Scientist: The target is a GNAT family acetyltransferase from Lentibacter.

Target sequence: MTIRYRIVRITPETLPLLFQSLKNLAADLNDNFTTRETELHAALFGPSPTCNALLALQDARVLGAALFSPVFSTVRGGAGAYVSDLWVAPEARGQALGTGLLAAVAERTRSDWNASFIKLISYSDNDEALRFYARLGFAPLRGETGLTLSGAPLAALSRQTQKDPQ

Starting minibinder: SGLTPEEKERKKKFLEKVLDLVQSKQVDVSTLQLELRGILEKGVKEGYITEEEFEELMSKAKEIYDAVAAIIVAIEGLIKEVEQ

Predicted complex (target, then binder):
Amino acid sequence: MTIRYRIVRITPETLPLLFQSLKNLAADLNDNFTTRETELHAALFGPSPTCNALLALQDARVLGAALFSPVFSTVRGGAGAYVSDLWVAPEARGQALGTGLLAAVAERTRSDWNASFIKLISYSDNDEALRFYARLGFAPLRGETGLTLSGAPLAALSRQTQKDPQ
Amino acid sequence: SGLTPEEKERKKKFLEKVLDLVQSKQVDVSTLQLELRGILEKGVKEGYITEEEFEELMSKAKEIYDAVAAIIVAIEGLIKEVEQ
């Protein structure tokens, strides 16, 4: 059985649908959701955008969403797409919609950025998602550890440019 | 001076409830725009309305969206003020 849908670029008028989809994804993953809608608006449509998005629509119904950003890899010798969020509505699961969204990201970023890879991070205990990505041919990054710096430690590091201007 | 920490927290919780309500209605307005566009596009194709009439009606729908979005911006601003 094939669900008919279309994949469209996000617009300011459809942003509320994306925002709700991202809230739904966070709930599905039991994650915190700390983004304000105005922050997402600025990230998508502001003077210095930091991400892009696609919606999968059946008429006016949102069946899925993808949030993604450009990345560059000197090792791979080119641009790629980092997919930070991929959501499929419960009623559309098991029907290759996630594959369709990722295919659209790949084609859109190839066209817009000459992207030649997709990178993403999935929770290590999310076996269902990991099996999905493996079926599509995603390979794990071996010998790498993901690291983040945020909050007060990041602020402290930023202040060092004021103390040691060298 | 201004509000106590307890008063700020109560105000923030109230504003978050208002924000949730308006965001739910904003989703409805986005859905309306998609549904309206679909119906009106068929109307143009079938000759019931002109392209100019289509654009005018969609422009009015955008005005409604913009008004609701402005409410969201205002509420988020008030929450940010309370958090500071």
């Amino acid at each position: 059985m094939t669900i008919r849908y279309r994949i469209v670029r996000i617009t300011p008028e459809t942003l509320p649908l994306l925002f709700q989809s991202l809230k739904n994804l966070a709930a599905d993953l039991n994650d915190n959701f700390t983004t304000r809608e105005t922050e997402l608006h600025a990230a998508l449509f502001g003077p210095s955008p930091t991400c892009n998005a696609l919606l999968a629509l059946q008429d006016a119904r949102v069946l899925g969403a993808a949030l993604f950003s450009p990345v560059f890899s000197t090792v791979r010798g080119g641009a790629g797409a980092y997919v930070s969020d991929l959501w499929v509505a419960p009623e559309a699961r098991g029907q290759a919609l996630g594959t369709g969204l990722l295919a659209a990201v790949a084609e859109r970023t190839r066209s817009d950025w000459n992207a030649s890879f997709i990178k993403l991070i999935s929770y290590s205990d999310n076996d269902e998602a990991l099996r999905f990505y493996a079926r599509l041919g995603f390979a794990p990054l071996r010998g790498e550890t993901g690291l983040t710096l945020s909050g007060a430690p990041l602020a402290a590091l930023s202040r060092q440019t004021q103390k040691d201007p060298q | 001076s201004g509000l106590t920490p307890e008063e700020k927290e109560r105000k923030k919780k109230f504003l978050e409830k208002v924000l949730d309500l308006v965001q739910s209605k904003q989703v409805d307005v986005s859905t309306l725009q998609l549904e309206l566009r679909g119906i009106l596009e068929k109307g143009v194709k079938e000759g019931y309305i002109t392209e100019e009439e289509f654009e005018e009606l969609m422009s009015k729908a955008k005005e409604i969206y913009d008004a609701v979005a402005a409410i969201i911006v205002a509420i988020e601003g008030l929450i940010k003020e309370v958090e500071q």

Colleague: The structures and binding outcomes here are all predictions, with no measurements behind them.

Scientist: What does E76R do? E76, on binder helix 2, lies against target R36 and T38, hydrogen bonding to the T38 side chain and the backbone of E37 and T38.

Colleague: It is computed to be strongly unfavorable, and no reliable bound arrangement emerges. Arginine cannot accept hydrogen bonds as glutamate does, and it probably repels target R36.

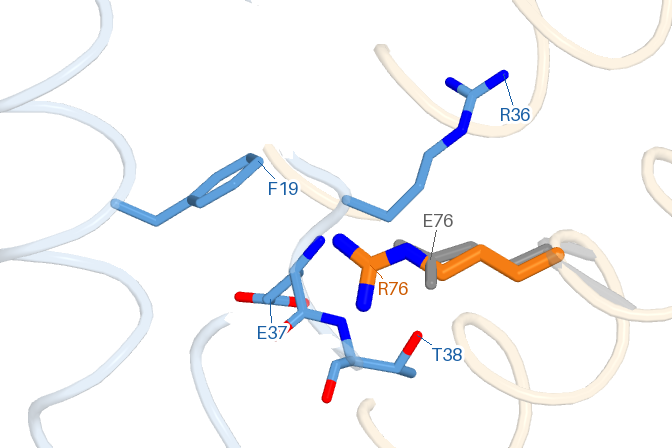
E76R laid onto the starting pose near target R36, E37 and T38, with the old side chain gray, the new one orange and target residues blue. Each close-up shows one of several predicted models, with close polar atoms joined by dashes; some don't hold up in repeat predictions, and the text doesn't count them.

Scientist: And Q23W/E35V, on helix 1? Binder Q23 grazes target F19, K23 and E37, while E35 rests on target A60.

Colleague: This pair is computed to be very unfavorable. The binder's placement becomes uncertain. Tryptophan may be too bulky there, but the two effects can't be separated.

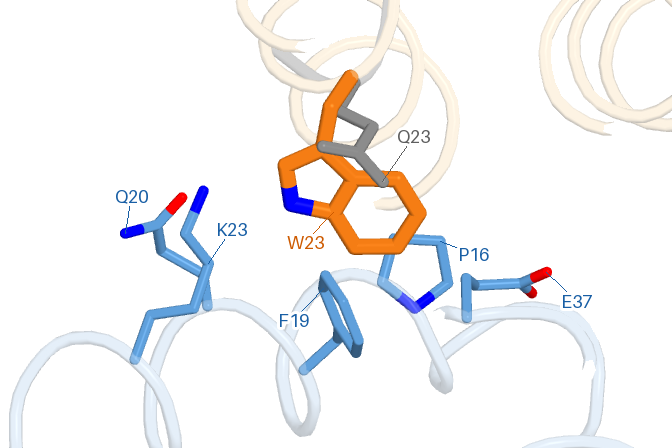
Q23W beside target F19, K23 and E37.

Scientist: L19F/E76A changes a helix 1 leucine that brushes target R36, along with the glutamate bonded to target E37 and T38. How does it fare?

Colleague: The computed effect is heavily unfavorable, with no dependable model of the complex. Losing the glutamate's hydrogen bonds is a plausible cause, though L19F may contribute.

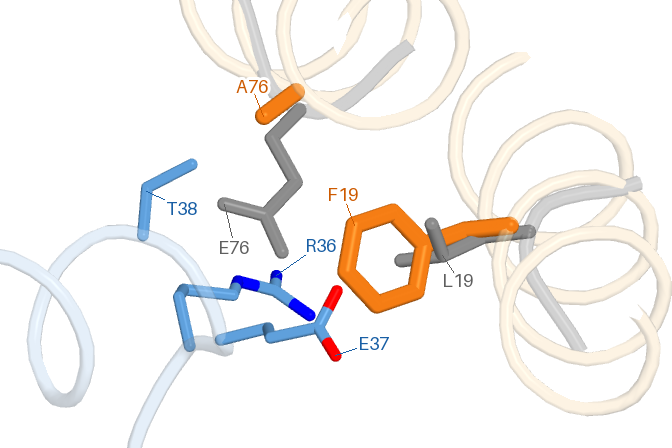
L19F/E76A laid onto the starting pose, with target R36, E37 and T38.

Scientist: What about E35Y/K62Q? Binder E35 touches target A60, and K62, on helix 2, forms a salt bridge with target E13.

Colleague: That mutant is computed to be unfavorable. Its contacts are unresolved. Neutral glutamine cannot keep the salt bridge, which may matter, as may the bulky tyrosine.

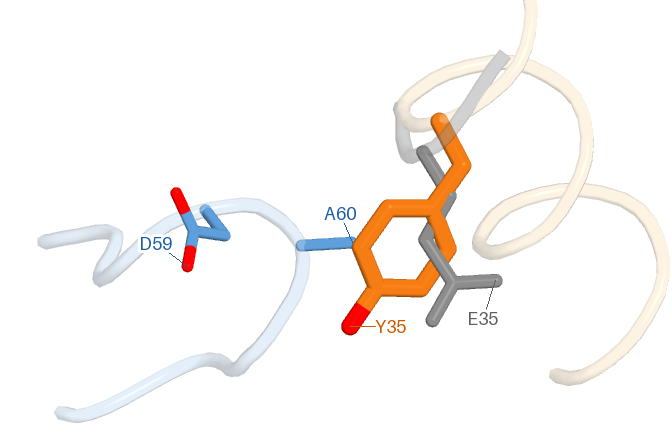
E35Y near target D59 and A60.

Scientist: Take Y65F. This helix 2 tyrosine covers target P12, E13 and P16 and hydrogen bonds to the P12 backbone.

Colleague: It is computed to be strongly favorable and becomes the current lead. Phenylalanine covers the same residues without the hydrogen bond. This proline-rich patch seems to suit a plain aromatic ring, perhaps because the hydroxyl's bond doesn't repay the cost of shedding water.

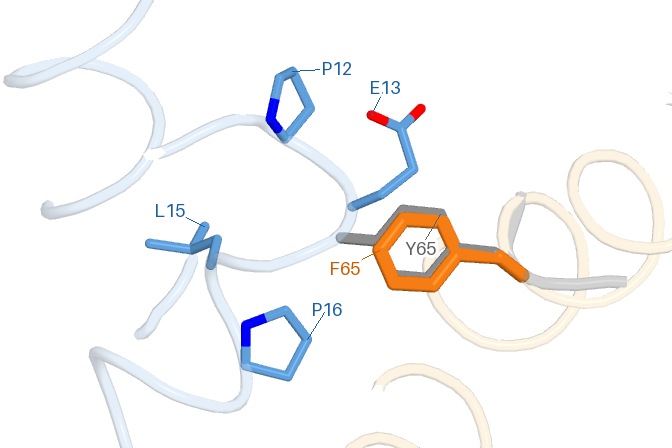
Y65F with target P12, E13 and P16.

Scientist: On that lead, what does Q23D/E35I do? Binder Q23 now hydrogen bonds to target K23, and E35 still meets target A60.

Colleague: The combination is computed to be unfavorable. Isoleucine keeps the A60 contact. Aspartate forms a salt bridge with target K23 but sits near target E37, so repulsion may outweigh the attraction.

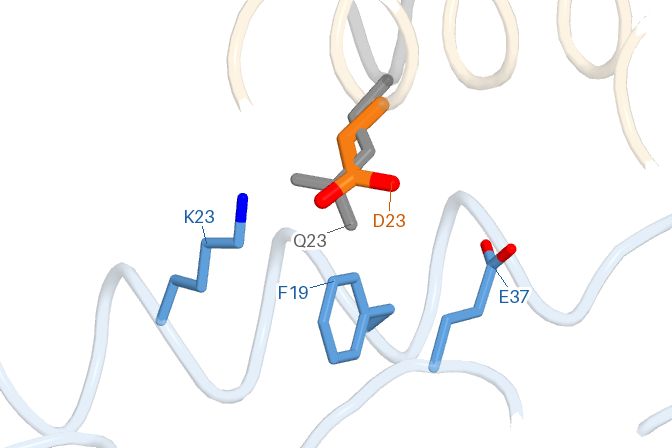
Q23D among target F19, K23 and E37.

Scientist: And I72V/E76L? Binder I72, on helix 2, skims target E37, while E76 bonds to target E37 and T38.

Colleague: Together they are computed to be unfavorable. Valine still skims E37, leucine lies against target R36 and T38, and binder V27 reaches target Q20. Packing apparently cannot replace the glutamate's hydrogen bonds.

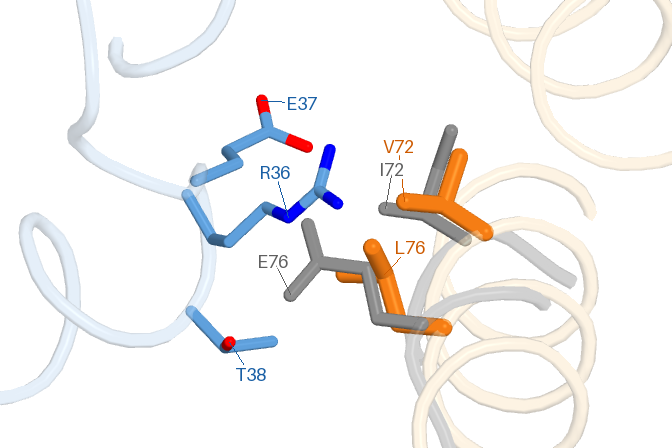
I72V/E76L alongside target R36, E37 and T38.

Scientist: Consider S30A/E55K. S30, on binder helix 1, bonds to the target's E13 backbone and touches P16 and L17. E55, on helix 2, has no lasting target contact.

Colleague: This is computed to be about neutral, so neither mutation is kept. Alanine loses the bond but retains the packing, while binder Q23 and V27 gain contact with target F19 and Q20, respectively. The serine's bond looks dispensable.

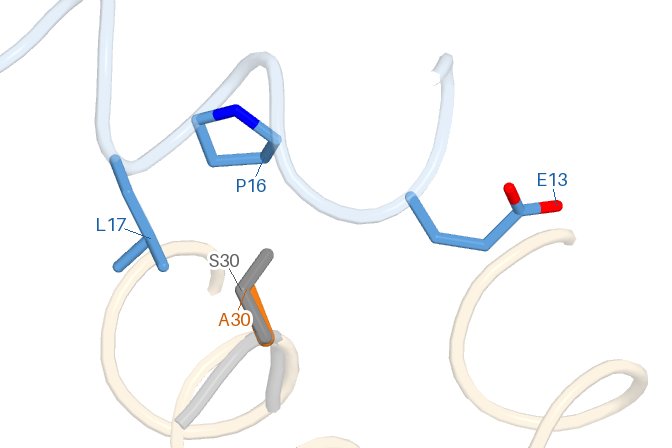
S30A with target E13, P16 and L17.

Scientist: What happens with Q33M, where a helix 1 glutamine leans on target E13?

Colleague: It is computed to be favorable and joins Y65F in the current lead. Methionine also leans on E13, and binder K62 now packs there too. A flexible nonpolar side chain may fit better along that glutamate's carbon stem.

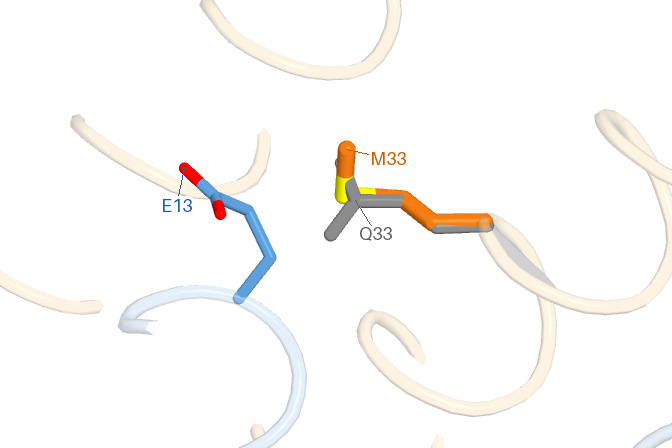
Q33M next to target E13.

Scientist: How about K62Y? The lysine now has both packing and a salt bridge with target E13.

Colleague: The swap is computed to be sharply unfavorable, leaving no trustworthy placement for the binder. Tyrosine removes the positive charge, as glutamine does in the earlier pair, suggesting that the charge pairing matters.

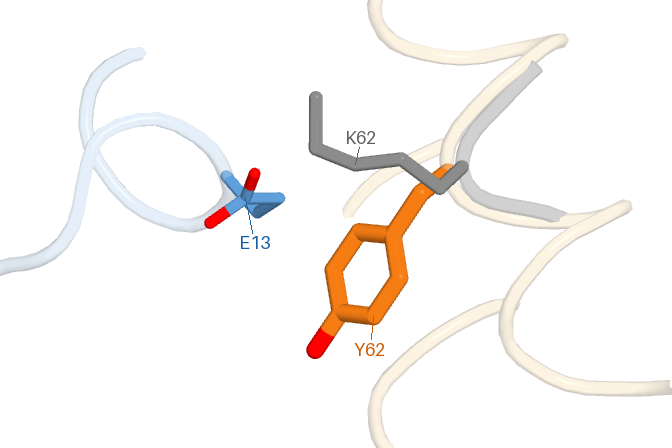
K62Y laid onto the lead's pose beside target E13.

Scientist: And E76F? The glutamate packs against target R36 and T38 and bonds to T38 and the E37 backbone, close to E37's negative charge.

Colleague: By a wide margin, it is computed to be unfavorable. Phenylalanine holds only the R36 contact, and binder E16 loses its salt bridge to that arginine. Relieving the repulsion seems worth much less than the lost polar contacts.

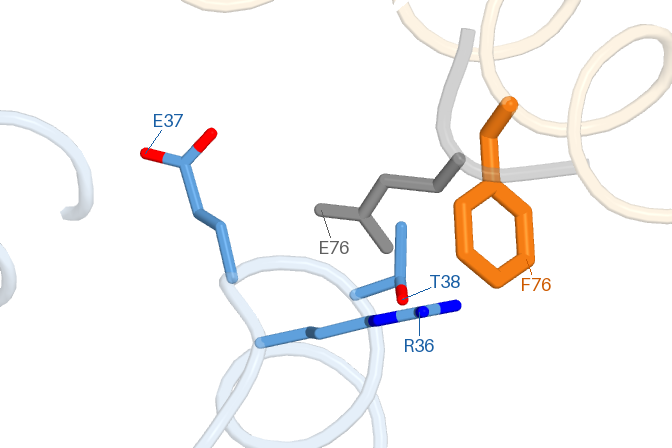
E76F near target R36, E37 and T38.

Scientist: L34G replaces a helix 1 leucine nestled against target T14, L57 and A60. What follows?

Colleague: Glycine is computed to be unfavorable. It only grazes A60, although binder E76 regains a bond to the target's T38 backbone. The likely costs are lost hydrophobic packing and a less stable helix.

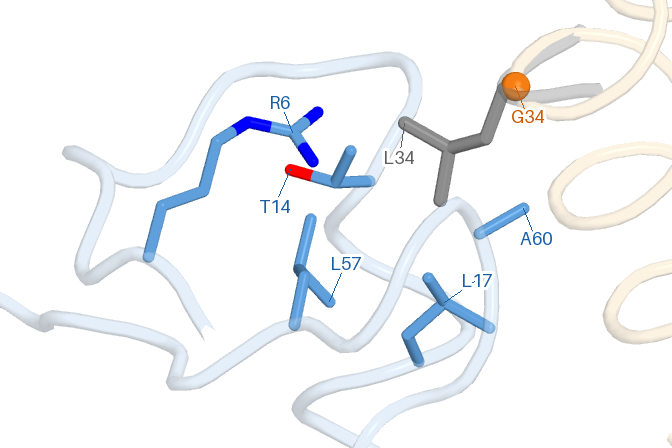
L34G amid target T14, L57 and A60.

Scientist: What about S30A alone? The serine still bonds to the target's E13 backbone and touches P16 and L17.

Colleague: Computed binding is essentially unchanged, and the lead keeps serine. Alanine preserves the contacts with P16 and L17, so the hydroxyl appears to add little.

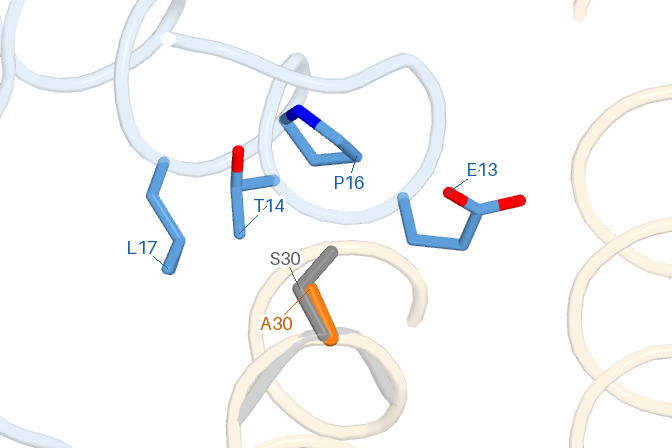
S30A facing target E13, P16 and L17.

Scientist: Then A69T/I72V, both on helix 2? Binder A69 has no persistent target contact, and I72 just brushes target E37.

Colleague: The pair is computed to be favorable, and both enter the current lead. Neither position changes its own contacts, so these don't explain the gain. Elsewhere, binder Q23 bonds to target E37, while E76 bonds to the target's T38 backbone and escapes E37's charge. A subtle shift in seating may be responsible, but neither mutation can take sole credit.

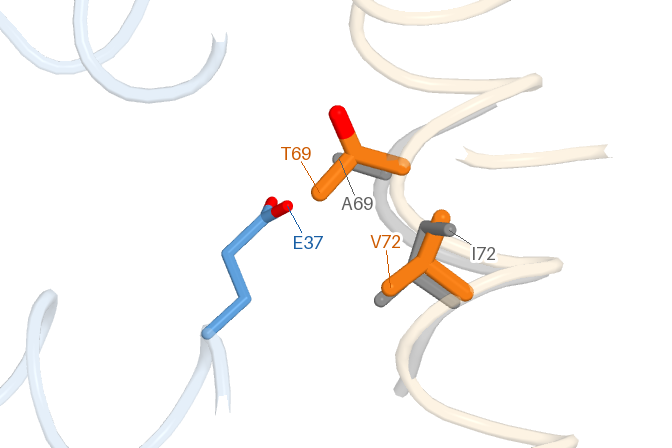
A69T/I72V with target E37.

Scientist: How does E76V compare with that lead? It replaces the glutamate lying on target R36 and T38 and bonded to E37 and T38.

Colleague: Valine is computed to be unfavorable. It touches only R36, which binder I79 now contacts too. Binder Q23 loses its bond to target E37, and binder D66 approaches the like-charged target E13. Missing hydrogen bonds are again the probable cause.

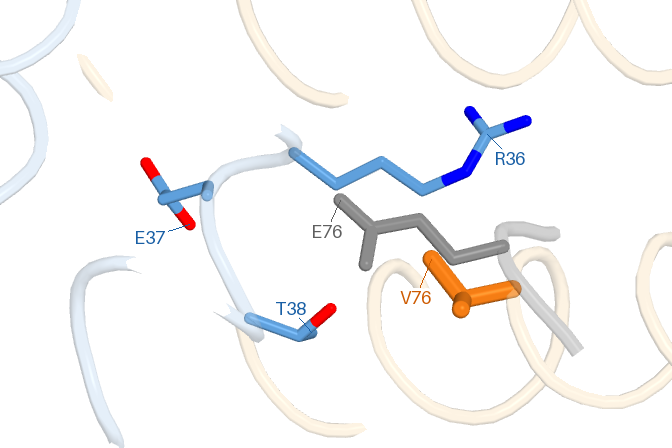
E76V beside target R36, E37 and T38.

Scientist: And L34F, at the leucine that meets target T14, L57 and A60?

Colleague: The computed result is unfavorable. The ring keeps L57 and A60 but trades T14 for target D59. Binder Q23 and E76 gain some packing, while binder K12 nears the positive target R36. Leucine's shape probably fits this patch better.

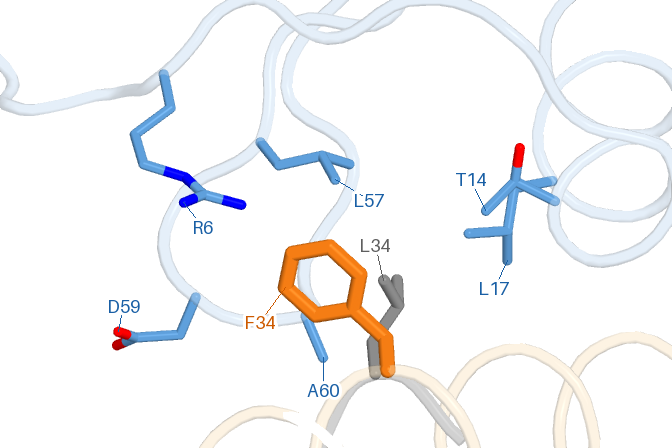
L34F among target T14, L57, D59 and A60.

Scientist: What of L34F/I79R? It changes that same leucine plus a helix 2 isoleucine in glancing contact with target R36.

Colleague: This mutant is computed to be strongly unfavorable. Phenylalanine sits as before, and arginine finds no stable partner. Despite some new packing elsewhere, binder E16 loses its bridge to target R36, and E76 its packing against target T38. Comparison with L34F alone suggests that I79R adds a penalty, perhaps by repelling R36.

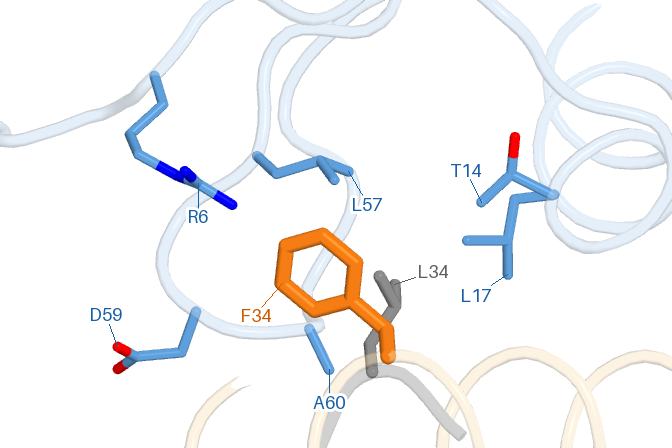
L34F in the double mutant, with target T14, L57, D59 and A60.

Scientist: And F65A/I79D? The binder's ring covers target P12, E13 and P16, and the isoleucine skims target R36.

Colleague: It is computed to be very unfavorable. Alanine loses hold of the target. Aspartate bridges to R36 and helix 1 gains some packing, but binder E16 and K62 lose their salt bridges, and E76 its packing against target T38. Removing the ring plausibly unseats the binder, though I79D may share the blame.

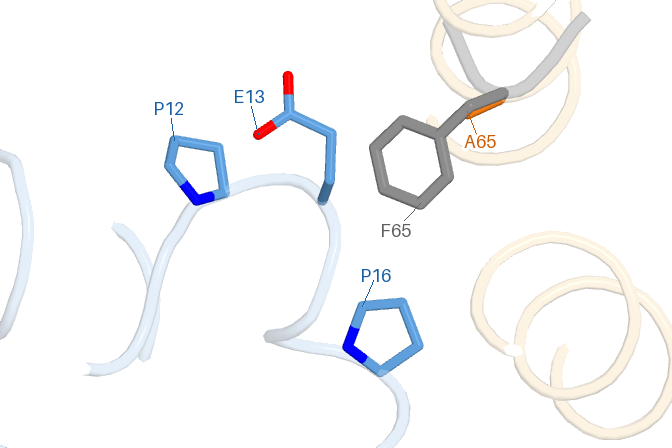
F65A opposite target P12, E13 and P16.

Scientist: Which design ranks highest overall?

Colleague: Q33M/Y65F/A69T/I72V, which is computed to be far more favorable than the start.

Its sequence: SGLTPEEKERKKKFLEKVLDLVQSKQVDVSTLMLELRGILEKGVKEGYITEEEFEELMSKAKEIFDAVTAIVVAIEGLIKEVEQ

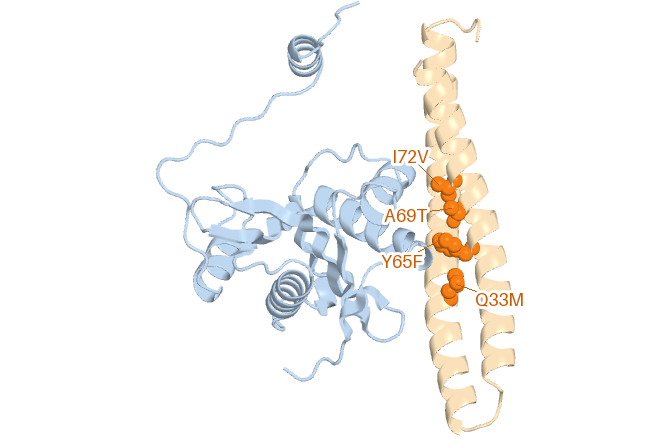
The final complex, with the target pale blue, the binder pale orange and the side chains of Q33M/Y65F/A69T/I72V as orange spheres.

Scientist: So what does this target want from a binder?

Colleague: The predictions favor phenylalanine at binder position 65 over target P12 and P16, leucine at 34 against target T14, L57 and A60, and methionine at 33 with lysine at 62 around target E13. They favor glutamate at 76 to hydrogen bond with target E37 and T38, and every mutant replacing it ranks lower. In the best model, binder E16 and E83 pair with target R36, and neutral Q23 bonds to both target K23 and E37. Binder T69 and V72 are favored as a pair, and position 30 accepts serine or alanine.

The predictions argue against glycine or phenylalanine at 34, losing the charge at 62, and adding positive charge near target R36. Less certainly, since the evidence comes from paired mutations, they also disfavor removing the ring at 65 and placing tryptophan or aspartate at binder position 23.